The target is a bacterial guanylate cyclase domain-containing protein.

Target sequence: MVVSMLFVDVRGSTTIAENMNAAEFSRLMNRFYEATINFLVKADAFIDKLVEDEVTALFIPGYAGKEHARRAVEAGQALLRVTGHGEPDSPWVPVGVGIHTGTAWVGSIAGASGAASDFTAPGDNVNIAVRLASKAGQGEVLISEATYNAAQIKTEGLEMRELELKGKSEMVTVMVLHAE

Starting minibinder sequence: SKLEMYQAEEKILEGKILTLTEQAFPVFEAQEENGEKWGELKKIADGLRAAAIVLLMRLVEVRKKIKEELAQ

A model of the two together, with the target as the first chain:
């Protein structure tokens, strides 16, 4: 089944945690989870994982519709706005978003234990999505070339970036989007 | 021990989330094949998603407890 995978990660969470007590950090993280989940639910995404400072969502054709890749891209940009990016003031939580489109299997999507190793089983596509999110800077959405093509994005002149991904001998081309 | 109890609950939650996901995929496939029943199938899918979210949020809390026990 071809799906669009969206990962949204808090940038600099260790530094943020150092600037507040444990209860304050826990409340910030719960706010992050709730805000992103509530939005992703409205976007017809299926929530796959909540791990530390990361939310993983799936845009599945049978649920999100045929335009699942486009919906994922639109959702990624909206999540930057939901978290306060694109405003003159600092966001209330700094996030980066990674989006990839490709074949994924139920077992590799659901991941048995939820440990990082659950995504390293034969799902190269899941690994790409995770890596894009980890490379996304604050206020950035990185989309793979596969997502760009599947979303049929008409915007020309998008910023492109070459990334070195673990387990790949070649550079991977991604497109960079912002809170527009 | 508290740690062992939380670790056991973690495994139970992970299994329940997997089961819900496995129940959801046939519903997604049926939606894709039969748009006329979308309203009814969407209710079922929404219910499975809502149930999974409840378990995911509990799993966050359980993993937080595990981390606290390991840090003591």
């Amino acid at each position: 089944m071809v799906v669009s995978m969206l990962f949204v990660d808090v940038r600099g969470s260790t530094t943020i945690a150092e600037n507040m007590n444990a209860a304050e950090f826990s409340r910030l993280m719960n706010r992050f989870y709730e805000a992103t989940i509530n939005f992703l639910v409205k976007a017809d995404a299926f929530i796959d994982k909540l791990v530390e400072d990361e939310v993983t969502a799936l845009f599945i054709p049978g649920y999100a519709g045929k335009e699942h890749a486009r919906r994922a891209v639109e959702a990624g940009q909206a999540l930057l706005r939901v978290t306060g990016h694109g405003e003159p003031d600092s966001p209330w939580v700094p996030v980066g978003v990674g989006i990839h489109t490709g074949t994924a299997w139920v077992g590799s999507i659901a991941g048995a234990s939820g440990a990082a190793s659950d995504f390293t089983a034969p799902g190269d596509n899941v690994n790409i999505a995770v890596r894009l999110a980890s490379k996304a800077g604050q206020g950035e959405v990185l989309i793979s070339e596969a997502t760009y093509n599947a979303a049929q994005i008409k915007t020309e002149g998008l910023e492109m970036r070459e990334l070195e991904l673990k387990g790949k001998s070649e550079m991977v081309t991604v497109m960079v989007l912002h809170a527009e | 021990s508290k740690l062992e109890m939380y670790q056991a609950e973690e495994k139970i939650l992970e299994g329940k989330i997997l089961t819900l996901t496995e129940q959801a995929f046939p519903v997604f496939e049926a939606q894709e094949e039969n748009g006329e029943k979308w309203g009814e199938l969407k209710k079922i899918a929404d219910g499975l998603r809502a149930a999974a979210i409840v378990l995911l949020m509990r799993l966050v809390e359980v993993r937080k407890k595990i981390k606290e026990e390991l840090a003591q």

Every structure here is predicted, and each reported effect comes from a calculation on the modelled interface rather than a measurement.

The first variant combines E29A and R63F, and the calculation strongly disfavors it. In the starting design, Glu29 on the binder's first helix rests against the target's Met1, while Arg63 on the second helix grazes the target's Leu50 and Val51. Both mutations replace a charged side chain with a nonpolar one. The variant cannot be placed reliably on the target, and neither mutation can be singled out, so the starting sequence remains the working design.

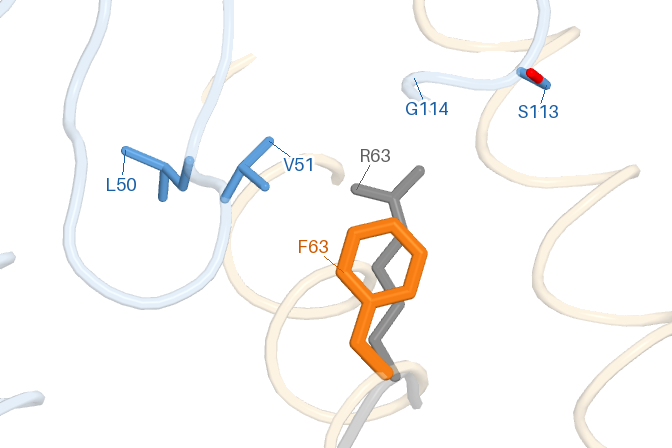
R63F laid onto the earlier design's pose, with the old side chain gray, the new one orange, and target residues, including Leu50 and Val51, blue. Here and below, any dashes link polar atoms that lie close in one sampled model; only those that persist from model to model count as bonds in the text.

L18K with E29R is favored by the calculation and becomes the working design. On the first helix, Leu18 only brushes the target's Ala110, and neither Lys18 nor Arg29 makes a lasting target contact. The target's Met1 loses touch with both position 29 and the binder's Phe25. The contacts therefore do not explain the gain, although lysine generally suits an exposed position better than leucine does.

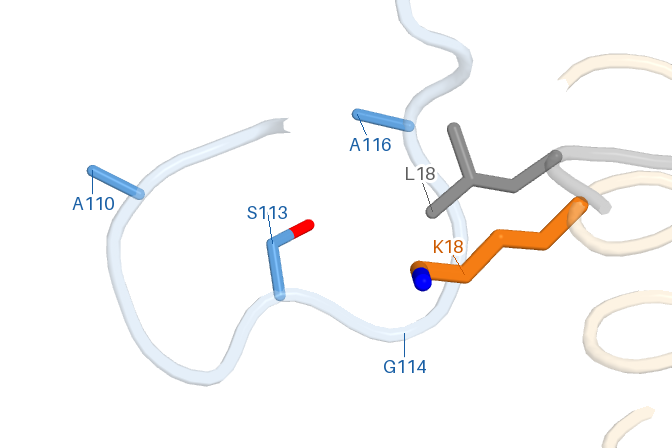
L18K near the target's Ala110, Ser113, Gly114 and Ala116.

Pairing E14D with L56F is heavily disfavored. Glu14, on the first helix, has no lasting target contact, whereas Leu56, on the second, sits against the target's hydrophobic Ile47 and Leu50. A rigid aromatic ring may fit poorly there, and aspartate is a weaker helix former than glutamate. With no dependable model of this complex, either explanation remains possible.

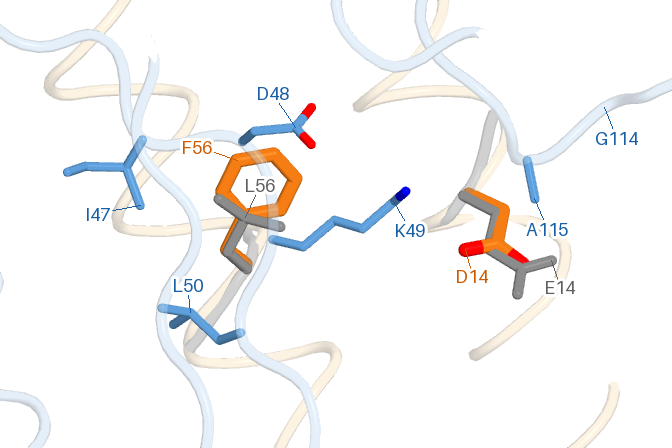
L56F and E14D laid onto the earlier design's pose, with the target's Ile47, Leu50, Gly114 and Ala115.

The calculation also goes sharply against R29V with E32L. In the working design, Arg29 has no persistent partner on the target, and Glu32, about one helical turn along, lightly touches the target's Met1, Pro61 and Gly62. The mutations put hydrophobic side chains at both of these peripheral sites, and the predicted binding arrangement becomes uncertain.

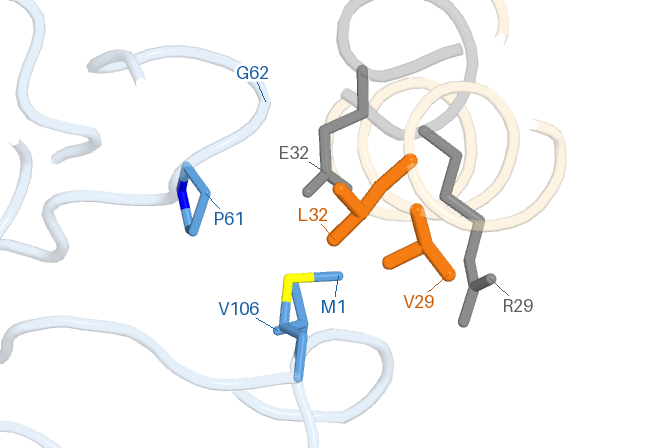
R29V and E32L near the target's Met1, Pro61, Gly62 and Val106.

E32L alone is strongly disfavored, again leaving the binder without a reliable placement. This mutation is thus enough to account for the previous result, and the effect of R29V remains unknown. The faint contacts of Glu32 do not explain so large a loss. One inference is that this edge of the interface needs a polar side chain that can stay in contact with water.

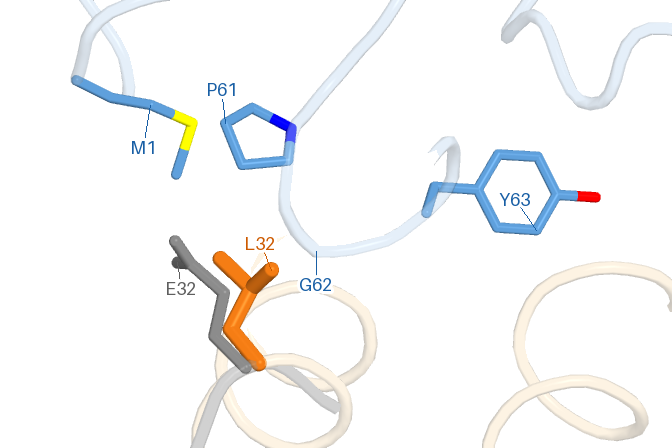
E32L laid onto the earlier design's pose, beside the target's Met1, Pro61, Gly62 and Tyr63.

A52K is favored by the calculation and joins the working design. Ala52, on the second helix, makes no sustained contact with the target. Lys52 reaches a target strand, lying against Phe46 and Asp48, hydrogen bonding to the backbone of Ile47 and Asp48, and forming a salt bridge with Asp48. Lysine seems to suit this spot because its hydrocarbon stem can cover an aromatic ring while its charged tip meets backbone oxygens and a carboxylate.

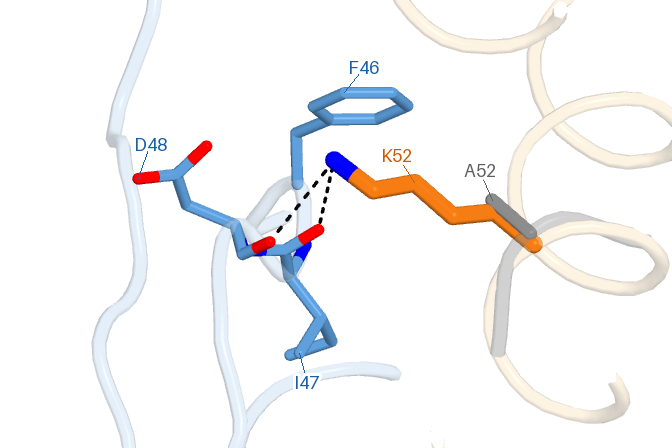
A52K with the target's Phe46, Ile47 and Asp48.

For E22P together with I53M, the calculation is strongly unfavorable. The binder's Glu22 lies against the target's Ala116 and Ser117, and its Ile53 against the target's Ile37 and Ile47. Proline within the first helix removes a backbone hydrogen bond and may kink it, while flexible methionine may fill the hydrophobic site less snugly than isoleucine. No trustworthy arrangement emerges to tell these possibilities apart, and neither mutation is kept.

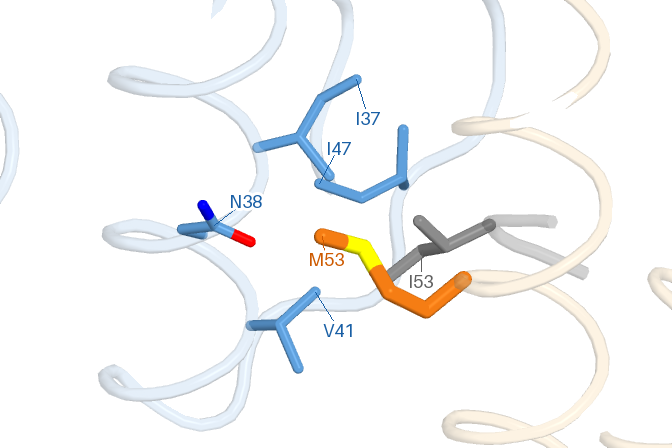
I53M near the target's Ile37, Asn38, Val41 and Ile47.

R63N leaves the calculation essentially unchanged. The binder's Arg63 just reaches the target's Leu50, and the shorter asparagine has no regular contact at all. Neither the length nor the charge of arginine appears important here. With nothing gained, the working design retains Arg63.

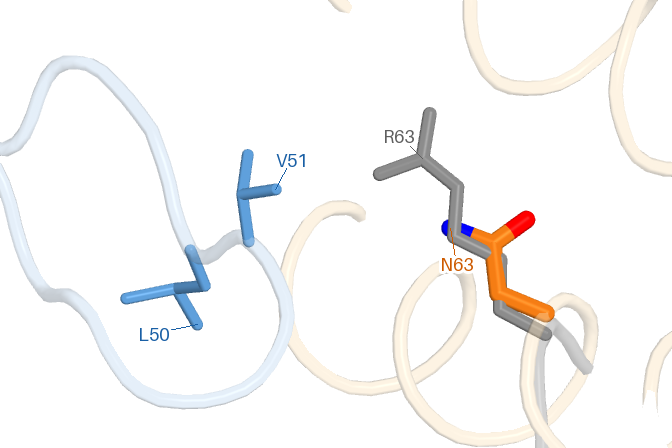
R63N beside the target's Leu50 and Val51.

A45K and K64S, both on the second helix, are together disfavored by a wide margin. Like the alanine it replaces, the binder's Lys45 touches the target's Tyr63, and it adds a hydrogen bond to the backbone of the target's Gly62. However, the binder's Phe28 and Gln31 lose their interactions with that glycine, and its Lys42 leaves the tyrosine. Farther along, Ser64 only grazes the target's Ser26, to which Lys64 donates a hydrogen bond, while the binder's Lys18 picks up the target's Ala110. Crowding at position 45 and the lost bond at position 64 could each contribute. A new hydrogen bond does not by itself make a better design.

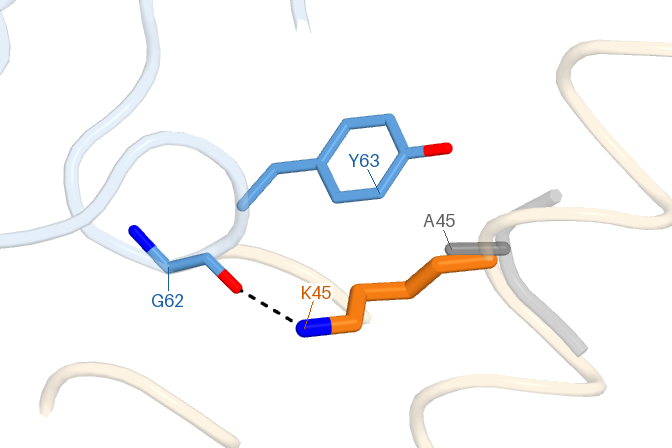
A45K next to the target's Gly62 and Tyr63.

The calculation favors R29E with G35P, and both are carried forward. Arg29 by now skims the target's Met1 and Val106, whereas the restored Glu29 settles against Met1. Position 35, in the loop between the binder's helices, has no steady target contact as either glycine or proline. Nearby, the binder's Trp38 trades a packing contact with the target's Gly62 for a hydrogen bond to its backbone, a bond that the binder's Gln31 gives up as it gains contact with the target's Tyr63. The binder's Phe28 also moves off Gly62. Proline may stiffen the loop and help position these residues, but its effect cannot be separated from that of Glu29.

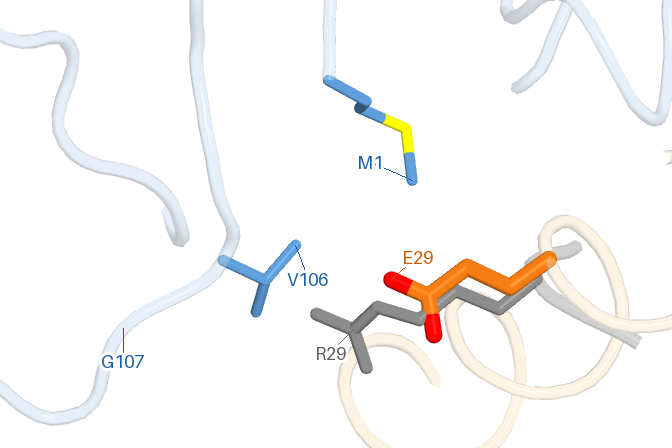
R29E near the target's Met1, Val106 and Gly107.

Combining A24L and K64F is disfavored. On the first helix, Leu24 meets the target's Phe46, as alanine already does. Phe64 rests on the target's Ala22 and Ser26 but cannot make the lysine's hydrogen bond to Ser26. The binder's Arg49 also loses contact with the target's Phe46, and its Met57 with the target's Leu50. The bulkier side chains may nudge the helices out of their fit, or the missing bond may matter.

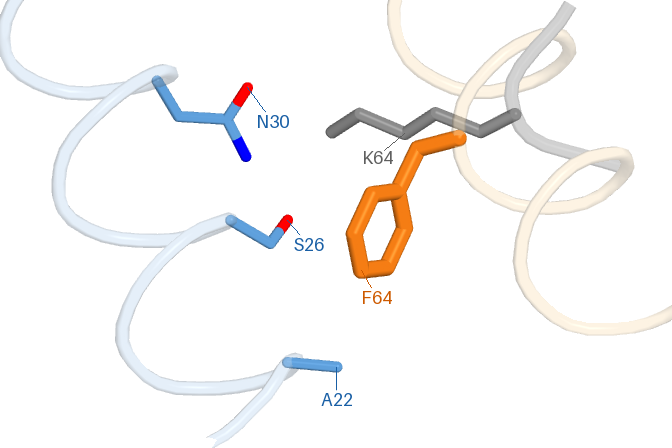
K64F with the target's Ala22, Ser26 and Asn30.

On its own, K52L is disfavored by the calculation. Leucine keeps the contact with the target's Phe46 but gives up the salt bridge to Asp48 and the hydrogen bonds to the strand's backbone. A new contact between the binder's Thr21 and the target's Ala110 does not compensate. Taken with the result for alanine, this suggests that Lys52 owes much of its value to its charged tip, and it stays in the working design.

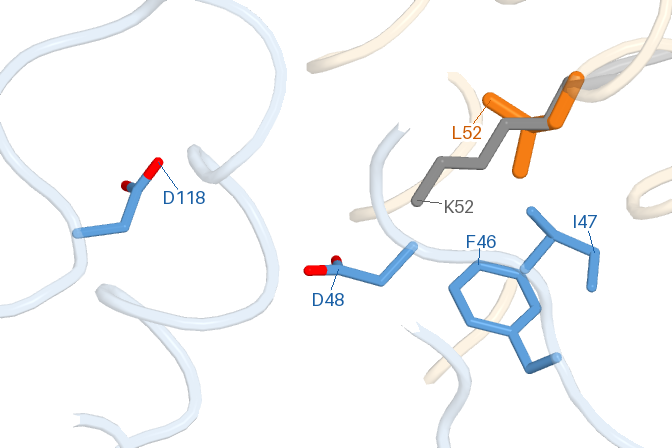
K52L beside the target's Phe46, Ile47, Asp48 and Asp118.

The calculation is indifferent to E32R. The binder's Glu32 brushes the target's Pro61 and Gly62, and arginine brushes only Gly62. Reversing the charge is tolerated where leucine is not, which suggests that polarity matters here more than the sign of the charge. Glu32 is retained.

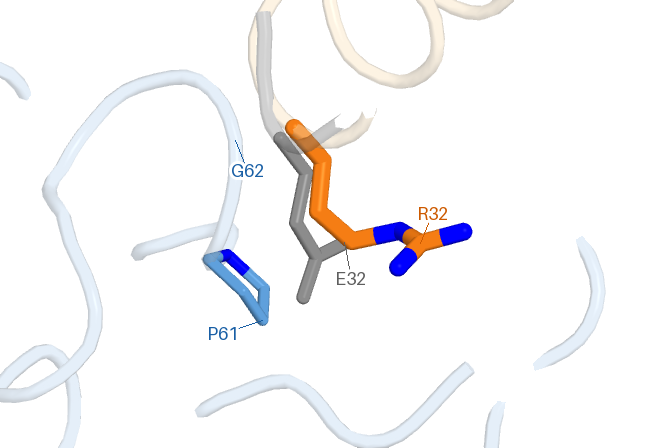
E32R near the target's Pro61 and Gly62.

K18L with Q31M is neither favored nor disfavored. Position 18 stays marginal, exchanging a slight contact with the target's Ser108 for one with Asp118. Methionine at position 31 covers the target's Gly62 and Tyr63 much as the similarly sized glutamine does, while the binder's Phe25 loses contact with the target's Phe46. Both sites appear tolerant, though opposing effects could cancel, and the working design is unchanged.

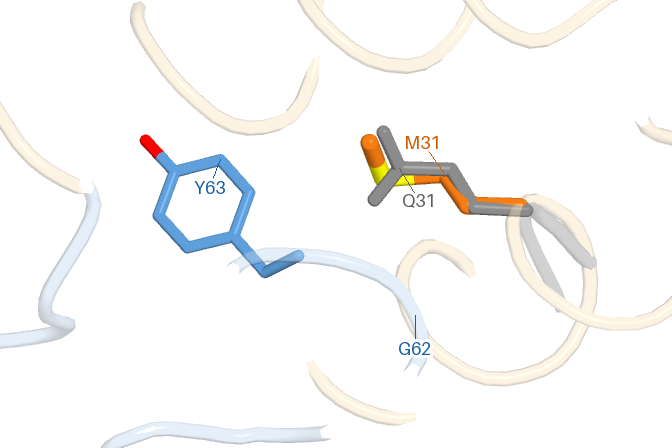
Q31M with the target's Gly62 and Tyr63.

F28Y paired with L56G is strongly disfavored by the calculation. The binder's Phe28 nestles among the target's Phe46, Ile60 and Tyr63, where an added hydroxyl might lack room or a hydrogen-bonding partner. Glycine at position 56 removes the side chain that covers the target's Ile47 and Leu50, and it tends to weaken a helix. The complex cannot be modelled with confidence, so either or both may be responsible.

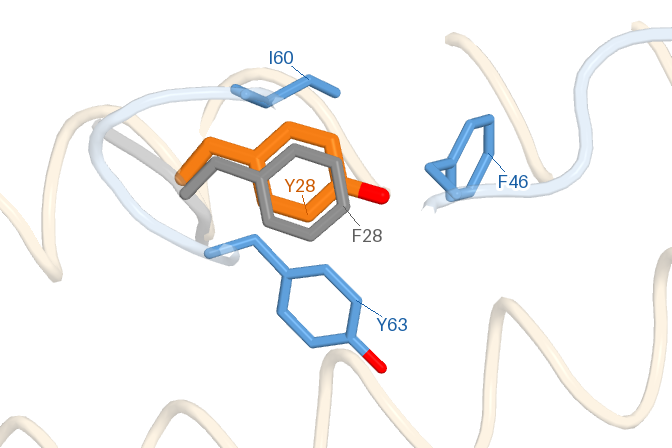
F28Y among the target's Phe46, Ile60 and Tyr63.

The best design overall carries L18K, G35P and A52K, with position 29 back at its original glutamate. Its interface is confidently predicted, and the calculation favors it greatly over the starting design.

Final minibinder sequence: SKLEMYQAEEKILEGKIKTLTEQAFPVFEAQEENPEKWGELKKIADGLRAAKIVLLMRLVEVRKKIKEELAQ

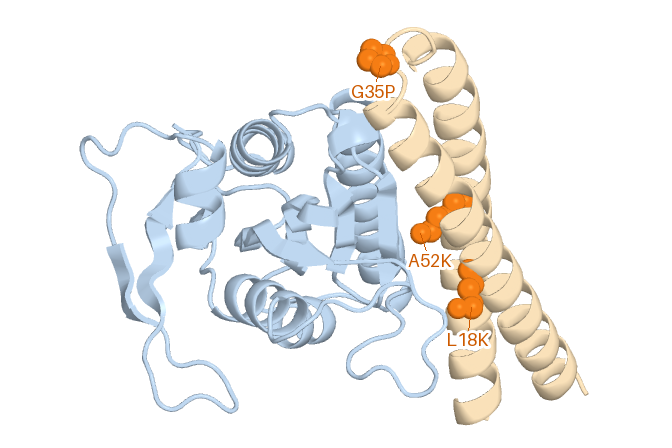
The whole final complex, with the target pale blue, the binder pale orange and side chains that differ from the start as orange spheres.

For this target, the predictions favor a hydrophobic center bordered by well-placed polar groups. From the binder's first helix, Ala24, Phe25 and Phe28 cover the target's Phe46, with the aromatic rings extending over Met1, Ile60, Tyr63 and Val106. From the second, Ile53, Leu56, Met57 and Val60 supply medium-sized nonpolar side chains for the target's Tyr33, Ile37, Ile47 and Leu50.

The best-supported polar feature is lysine at binder position 52, which engages the target's Asp48 and the adjacent backbone. In the model, the binder's Arg49 bonds to the backbone of the target's Val41 and Ala45 and, like the binder's Asp46, to the target's Tyr63. The binder's Trp38, Lys42 and Lys64 add bonds to the target's Gly62, Asp44 and Ser26, respectively.

The predictions argue against leucine at binder positions 32 and 52, preferring a charged residue of either sign at the former, while position 63 accepts asparagine as readily as arginine. More tentatively, because these mutations appear only in pairs, they favor keeping positions 24 and 45 small, preserving the shapes of Phe28, Ile53 and Leu56, retaining Lys64, and avoiding new prolines or glycines within the helices.